# Designing a minibinder against a Hypocreales cis-CaaD-like tautomerase

The target is a tautomerase cis-CaaD-like domain-containing protein from the fungal order Hypocreales; this sequence may cover only one domain.

Target sequence: MPLWNIYHTEGTFASQEIRNKLAQDITKIYSRGENGLPAFYVVVQFIPLPAGHVFVGGEARDEKPFVRLVIQHMAVHSHEGVHMEDFPKQFSDYISATIKPYIADKGYDWEITVTDTQREFWRFNGIAPPPWRSEAERAWARDGRPSEWEGNKE

The site includes target loops at Arg32–Gly36, His79–Glu85 and Trp132–Arg133, alongside helical residues such as Lys28, Phe87, Gln90, Phe91 and Tyr94. A 94-residue minibinder meets it with helices 1 and 4.

Starting binder: SQKLIHAIKKALLDVMLDLVNVFEEEDPEKAKDFEKAVEEFKELVEKNDPELLEEIDEAIEDVEKEESKFEPKDKFYLNQFKSLLKKYEEAKAQ

Computed backbone of the complex, before any changes:
């Protein structure tokens, strides 16, 4: 369940067109092709903060846009304790490349943190997800919604 | 151990499927070639075939020939694949 909470100074992402495009690009990180996650696993939230409500280093950020991305990621980089070497750097570079047209290219300041979440706690409308890339999960991706599935013991 | 080797093989297959998705968008003709390599890889994994390393090495060489066509963000999957192959070779050597 990727969750991207995009906290930003008021007006930074005012255009609905920009928010749509950025959210679609983020979703594509995970939901790419027939072998990707179901698209509805990915949630992107734009959280505008009013003037005087964003402080960096103790200073208010009212004139220059500031973006704080708080990402709850899934542990896809870990399979029974197997990690890609340099995964934090490689994934951070991927994130940075994805958001570059919307943030860095605009000259905005930004900061990111990523945390992992445990799949065992995931629920979609109260339903535990099927195993990764199982037939049932591919059906969820095709249907665009969660449903009961065979072998669910939860 | 055999548990570790099995886990690495599953992770390799997952990353290869991610690369198919990348190729479908960037170079559809290469995606077809790579899908064939994925199916051959699945069979080698299921049979525990010793030729698996050769097939992986060939797949890496094919992807590396196209590396300049990768968007920077898509190199993530190539790097993940290379890293997992290195871990597989190290695990087999023990």

All structures and binding outcomes here are computed, not measured. Each mutant is built on and compared with the parent, the best design so far. Changes are always in the binder.

## 1. N21D

Binder Asn21, in helix 1, touches target Arg32 and Gly33 and hydrogen-bonds to the Arg32 backbone. Our model estimates that N21D boosts binding, and the mutant becomes the parent. Asp21 hydrogen-bonds to the backbone of target Glu34, Asn35 and Gly36 and to the Asn35 side chain. A short carboxylate probably suits this loop as an acceptor for its backbone NH groups.

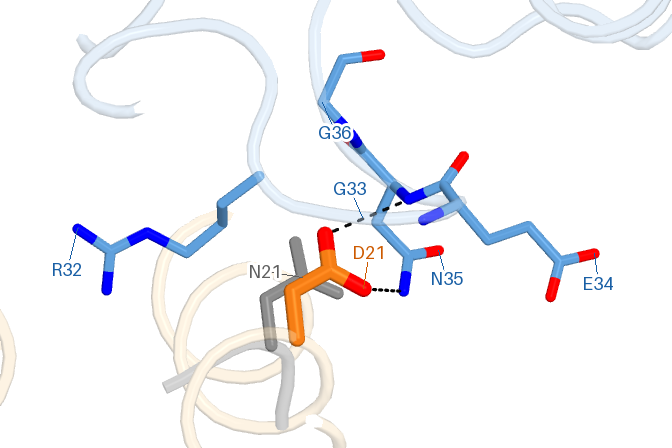
N21D beside target Arg32–Gly36, with the old side chain gray, the new one orange and target residues blue. The close-ups each come from a single predicted structure, whose polar contacts are dashed; the text goes by what most predictions agree on, which may be fewer bonds.

## 2. D18P, D21E, L84A

Binder Asp18 pairs with target Arg133 and hydrogen-bonds to His77, binder Asp21 holds the Asn35 loop, and binder Leu84 grazes target Val82. This mutant is predicted to be a far weaker hit than the parent. No reliable binding arrangement emerges. Proline may distort helix 1 and glutamate may overreach the loop, but the effects cannot be separated.

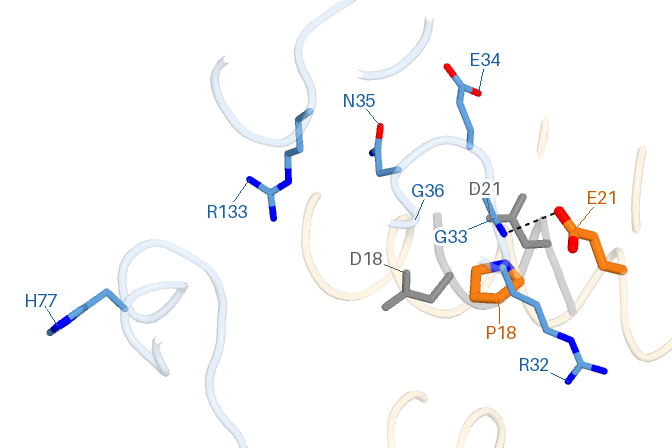
D21E and D18P with target Arg32–Gly36, His77 and Arg133.

## 3. A7D, A11S, D21S

In helix 1, Ala7 touches target Glu80, Ala11 touches target His79, and Asp21 bonds to the Asn35 loop. Predicted engagement of the target wanes, and the mutant's placement is uncertain. Plausible causes include an acid facing target Glu80 and a serine unable to reproduce aspartate's hydrogen bonds.

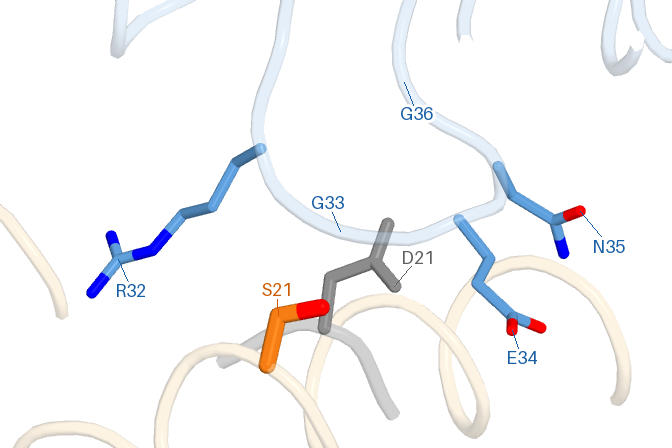
D21S beside target Arg32–Gly36.

## 4. K10R, Q80F

Binder Lys10 lies against target His79, and binder Gln80, in helix 4, against target Met84. Together, K10R and Q80F give a predicted affinity that is roughly conserved, so the parent stays. Arg10 touches target Glu80 instead, while Phe80 reaches target His79 as well as Met84. The added aromatic contact brings no evident net benefit.

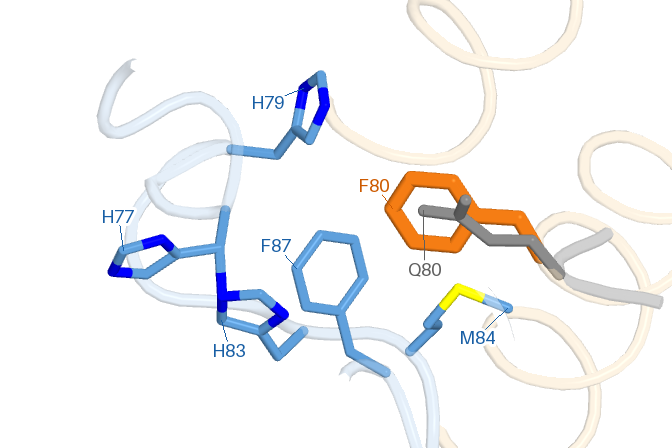
Q80F among target His77, His79, His83, Met84 and Phe87.

## 5. I8E

Binder Ile8, in helix 1, rests on target Val82. With I8E, predicted binding is sharply down against the parent. The model cannot place the mutant with confidence. This single change suggests that the position needs a nonpolar side chain, since a carboxylate against valine would give up water without gaining a polar partner.

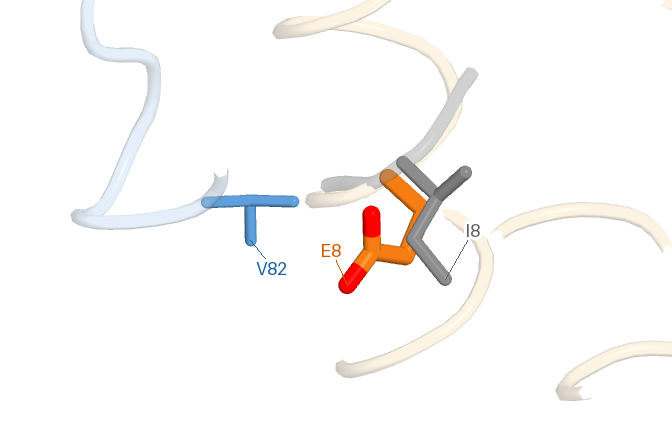
I8E, overlaid on the parent's pose, beside target Val82.

## 6. L13F, D14N, K73E

Binder Leu13 brushes target Arg133, binder Asp14 forms a salt bridge with that arginine and hydrogen-bonds to target His79, and binder Lys73 touches target Tyr94. Our model estimates that these changes boost binding, and all are carried forward.

Asn14 hydrogen-bonds to target Glu80 and Arg133 and leans on Trp132. Glu73 adds a salt bridge to target Arg32, while Phe13 has no lasting target contact. An amide can both donate and accept hydrogen bonds, which may suit a spot between an acid and a base, though no change is tested alone.

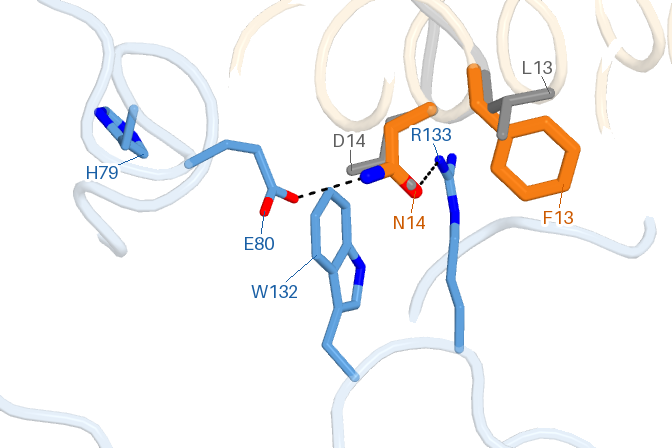
D14N and L13F with target His79, Glu80, Trp132 and Arg133.

## 7. H6N, S83T, L85K

Binder Ser83, in helix 4, hydrogen-bonds to target Asp86 and Gln90; binder His6 and Leu85 make no persistent target contact. The mutant is a stronger predicted hit and becomes the parent. Thr83 keeps the bond to target Gln90 and contacts Met84, perhaps helped by its extra methyl group. Asn6 and Lys85 remain off the interface but could contribute indirectly.

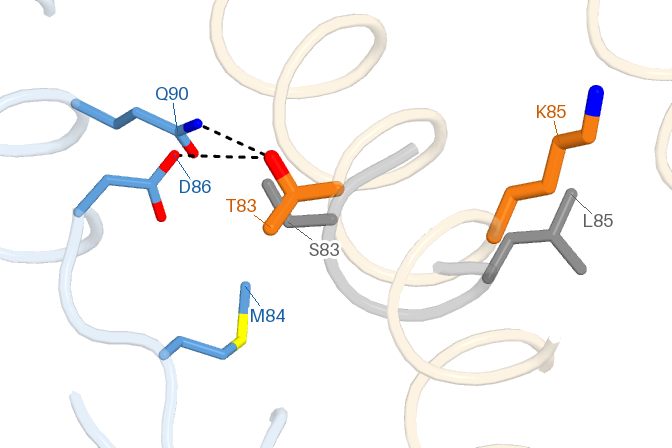
S83T and L85K with target Met84, Asp86 and Gln90.

## 8. D21F

Binder Asp21 hydrogen-bonds to target Glu34 and Asn35 and touches Arg32 and Gly33. Modelled engagement by the D21F mutant wanes steeply. Phe21 still touches target Arg32 and Gly33, but its ring cannot make the hydrogen bonds. The loop appears to reward polar bonding over bulk.

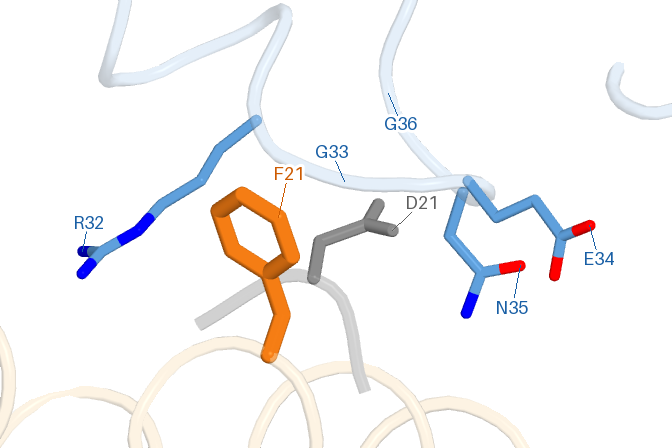
D21F beside target Arg32–Gly36.

## 9. A11I, V22E, D74A

Binder Ala11 sits against target His79. Binder Val22 touches target Arg32, with which binder Asp74 forms a salt bridge. These changes leave predicted affinity severely compromised. Ile11 additionally reaches target Val82, Glu22 takes over the pairing with Arg32, and Ala74 loses contact. Isoleucine may crowd the interface, but the contacts do not clearly explain the drop.

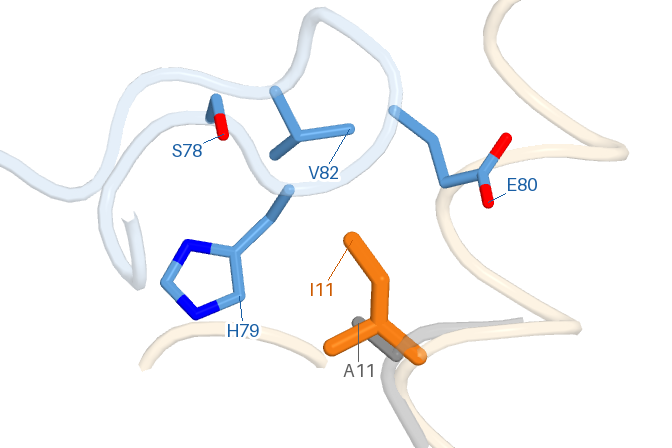
A11I beside target Ser78, His79, Glu80 and Val82.

## 10. E61K, E73S

Binder Glu61, in helix 3, is off the interface, while binder Glu73, in helix 4, touches target Tyr94. Predicted binding is up against the parent, and both changes are kept.

Lys61 stays off the interface and Ser73 still touches Tyr94. Binder Pro72 now meets target Tyr94 and Ala97, while binder Asp74 loses its salt bridge to target Arg32 and binder Tyr77 leaves Tyr94. The smaller serine may let this end of helix 4 settle differently, although Lys61 could also matter.

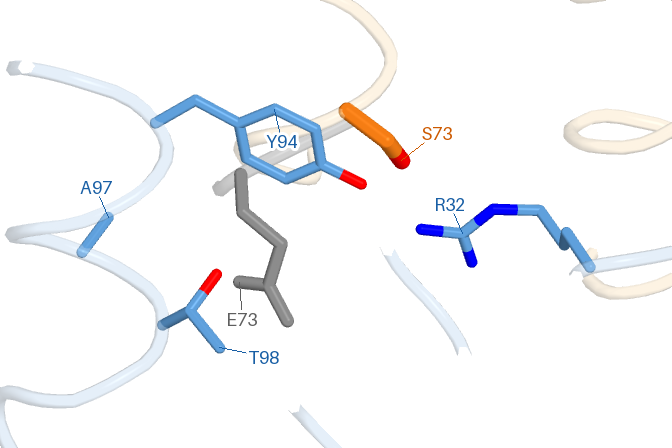
E73S with target Arg32, Tyr94, Ala97 and Thr98.

## 11. L4Y

Binder Leu4, early in helix 1, has no regular contact with the target. Our model estimates that L4Y leaves binding essentially unchanged, and the parent is retained. Tyr4 reaches target Val82, but this peripheral contact seems to add little.

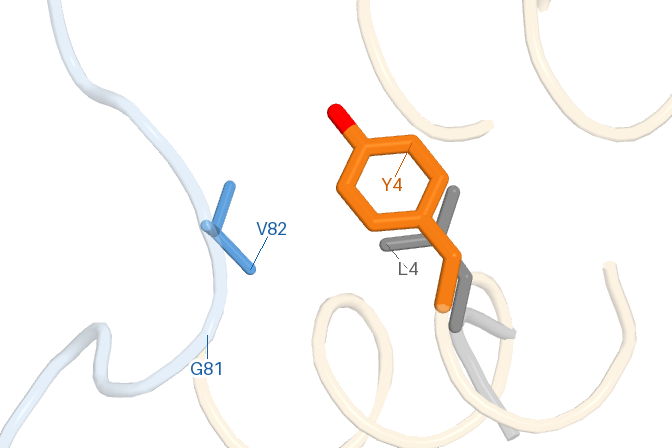
L4Y near target Gly81 and Val82.

## 12. D27N

Binder Asp27 lies in a loop away from the target. The D27N mutant is a weaker predicted hit than the parent. Asn27 makes no contact either, yet binder Pro72 leaves target Tyr94 and Ala97, and binder Asp74 and Tyr77 regain earlier contacts. Any effect is presumably indirect, through loop shape or overall charge.

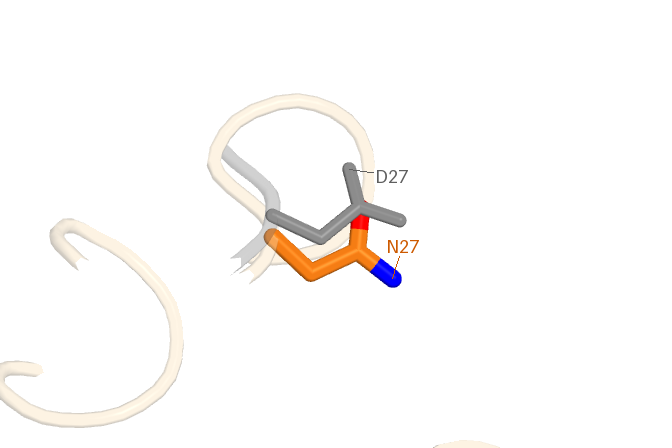
D27N, with no target residue near enough to draw.

## 13. A7G, D18L, K87R

Binder Ala7 skims target Glu80 and Val82, and binder Asp18 pairs with target Arg133. Binder Lys87, in helix 4, touches target Val82 and Met84, bonds to the His83 backbone and pairs with Glu85. Predicted engagement falls away sharply, with no dependable pose. Leucine cannot keep the salt bridge, glycine may loosen helix 1, and arginine may fit the loop poorly; any could be responsible.

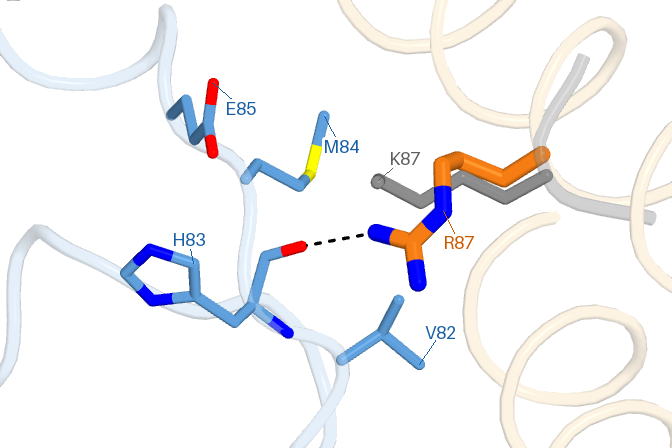
K87R beside target Val82, His83, Met84 and Glu85.

## 14. A7K, N14D, S73E

Binder Ala7 only grazes target Glu80 and Val82, binder Asn14 links target Glu80, Trp132 and Arg133, and binder Ser73 touches target Tyr94. The combination compromises predicted affinity. Asp14 gains a salt bridge to Arg133 but loses Glu80 and Trp132, possibly because the two acids repel. Lys7 hardly reaches the target, and Glu73 keeps the Tyr94 contact while binder Pro72 loses it.

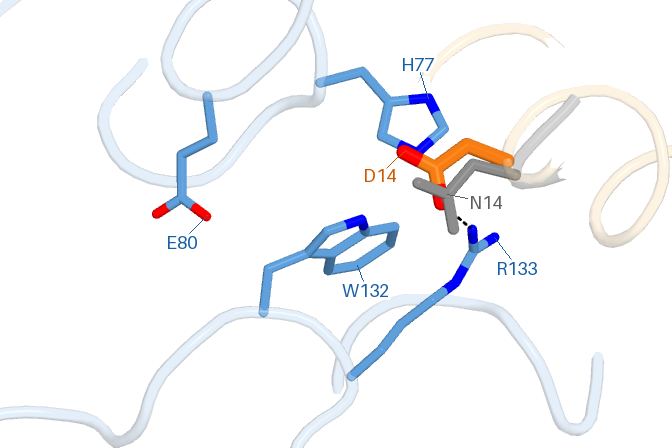
N14D with target His77, Glu80, Trp132 and Arg133.

## 15. F13L, F81L

Neither binder Phe13, in helix 1, nor Phe81, in helix 4, consistently touches the target. With both changed to leucine, computed binding is down against the parent. The leucines make no contact either, and binder Pro72 slips off target Tyr94 and Ala97. The larger rings may support the binder's own packing and so position its helices.

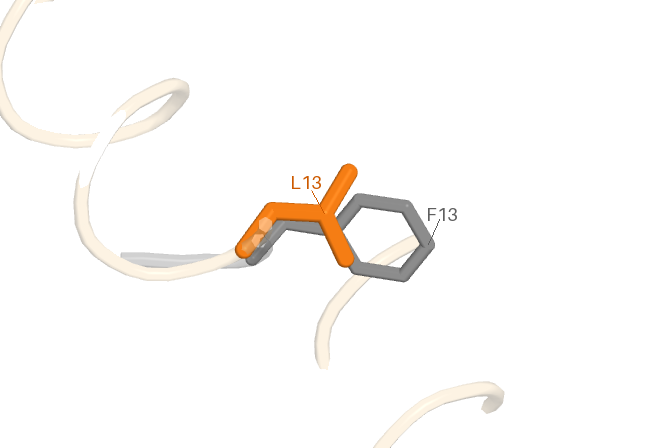
F13L, with no target residue within drawing range.

## 16. N14D, L17K, S73K

Binder Asn14 bonds to target Glu80 and Arg133, binder Leu17 lies against target Asn35 and Arg133, and binder Ser73 meets target Tyr94. Our model estimates that these changes greatly diminish binding. Asp14 again loses Glu80, and Lys17 brings a positive charge close to Arg133, a likely source of repulsion. Lys73 extends to target Ala97 and Thr98, while binder Pro72 loses its contacts.

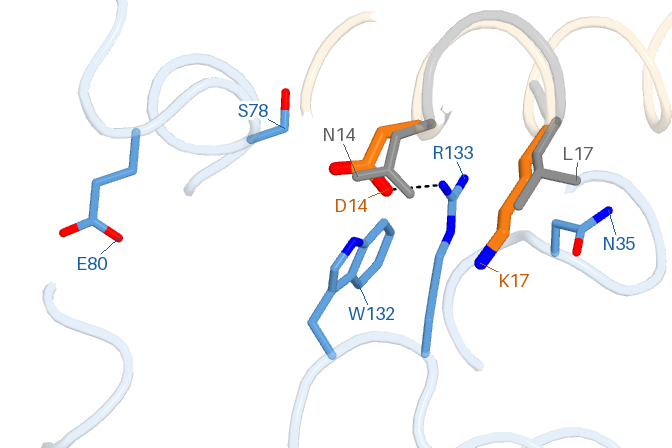
N14D and L17K with target Asn35, Ser78, Glu80, Trp132 and Arg133.

## 17. N14D, I56V, S73D

Binder Asn14 spans target Glu80, Trp132 and Arg133, binder Ser73 touches target Tyr94, and binder Ile56, in helix 3, is off the interface. The mutant is a much weaker predicted hit than the parent. Asp14 and Asp73 form salt bridges with target Arg133 and Arg32 respectively, and Val56 makes no contact. The charge pairs apparently fail to offset the contacts lost at binder positions 14 and 72, though Val56 might also disturb the fold.

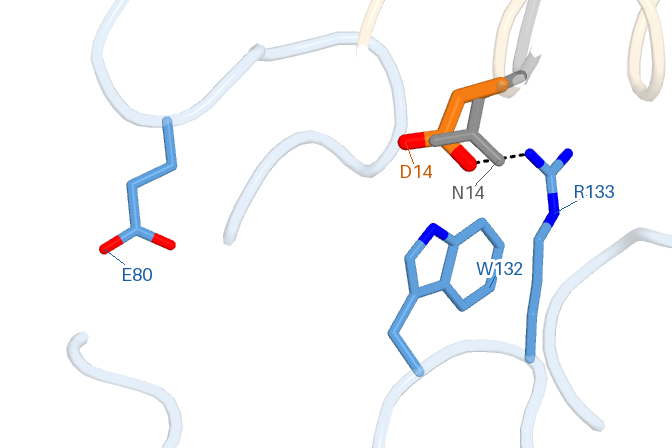
N14D with target Glu80, Trp132 and Arg133.

## 18. N14Y, D18W, F76T

Binder Asn14 and Asp18 both bond to target Arg133, while binder Phe76 nestles among target Phe87, Gln90, Phe91 and Tyr94. Predicted engagement weakens drastically, and no convincing complex forms. Bulky rings replace small polar groups while threonine removes a ring from an aromatic patch, so several causes are plausible.

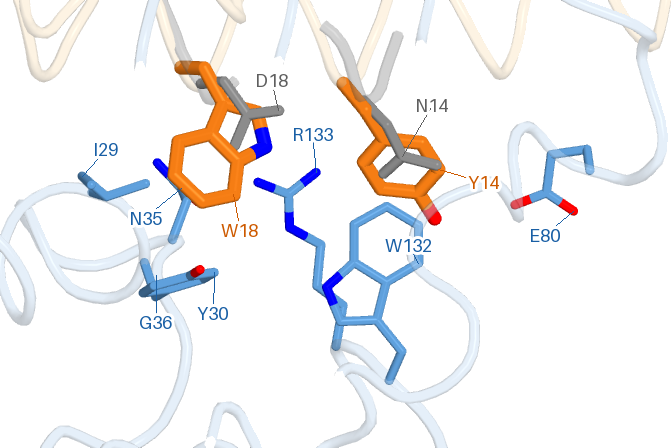
N14Y and D18W, overlaid on the parent's pose, with target Ile29, Tyr30, Asn35, Gly36, Glu80, Trp132 and Arg133.

## The resulting design

Mutant 10 is the best overall, carrying H6N, L13F, D14N, N21D, E61K, K73S, S83T and L85K. It is predicted to bind far better than the starting binder, with a confidently modelled interface.

Final binder: SQKLINAIKKALFNVMLDLVDVFEEEDPEKAKDFEKAVEEFKELVEKNDPELLEEIDEAIKDVEKEESKFEPSDKFYLNQFKTLKKKYEEAKAQ

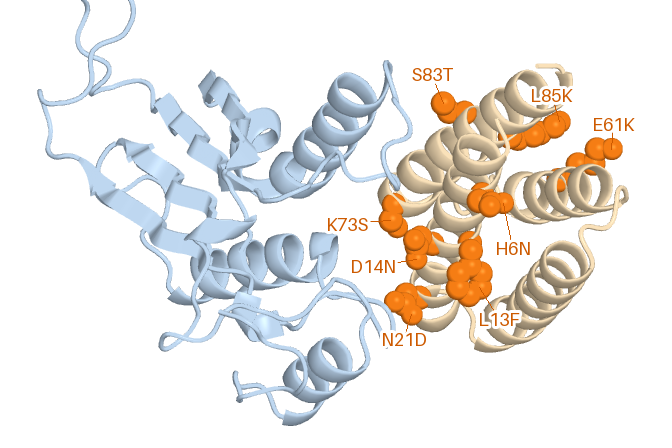
The whole final complex, with the target pale blue, the binder pale orange and side chains that differ from the start as orange spheres.

## What the target wants

The clearest predictions, from single changes, favor aspartate at binder position 21 for the target's Glu34–Gly36 backbone and a nonpolar residue such as Ile8 against target Val82.

With less certainty, since they were changed only in combination, the predictions favor Asn14 between target Glu80 and Arg133, with uncharged Leu17 and acidic Asp18 beside that arginine, and a small Ala11 at target His79. On helix 4, they favor Phe76 in the target's aromatic patch, Ser73 alongside Pro72 at target Tyr94, Thr83 at target Met84, and Lys87 at target His83 and Glu85.

The modelling argues against an acid at binder position 8 or a ring at 21, and more tentatively against an acid at 14, a positive charge at 17, or a nonpolar residue at 18. Extra contacts and salt bridges do not reliably raise predicted binding, and off-interface residues such as binder Asp27 and the Phe13/Phe81 pair appear worth keeping.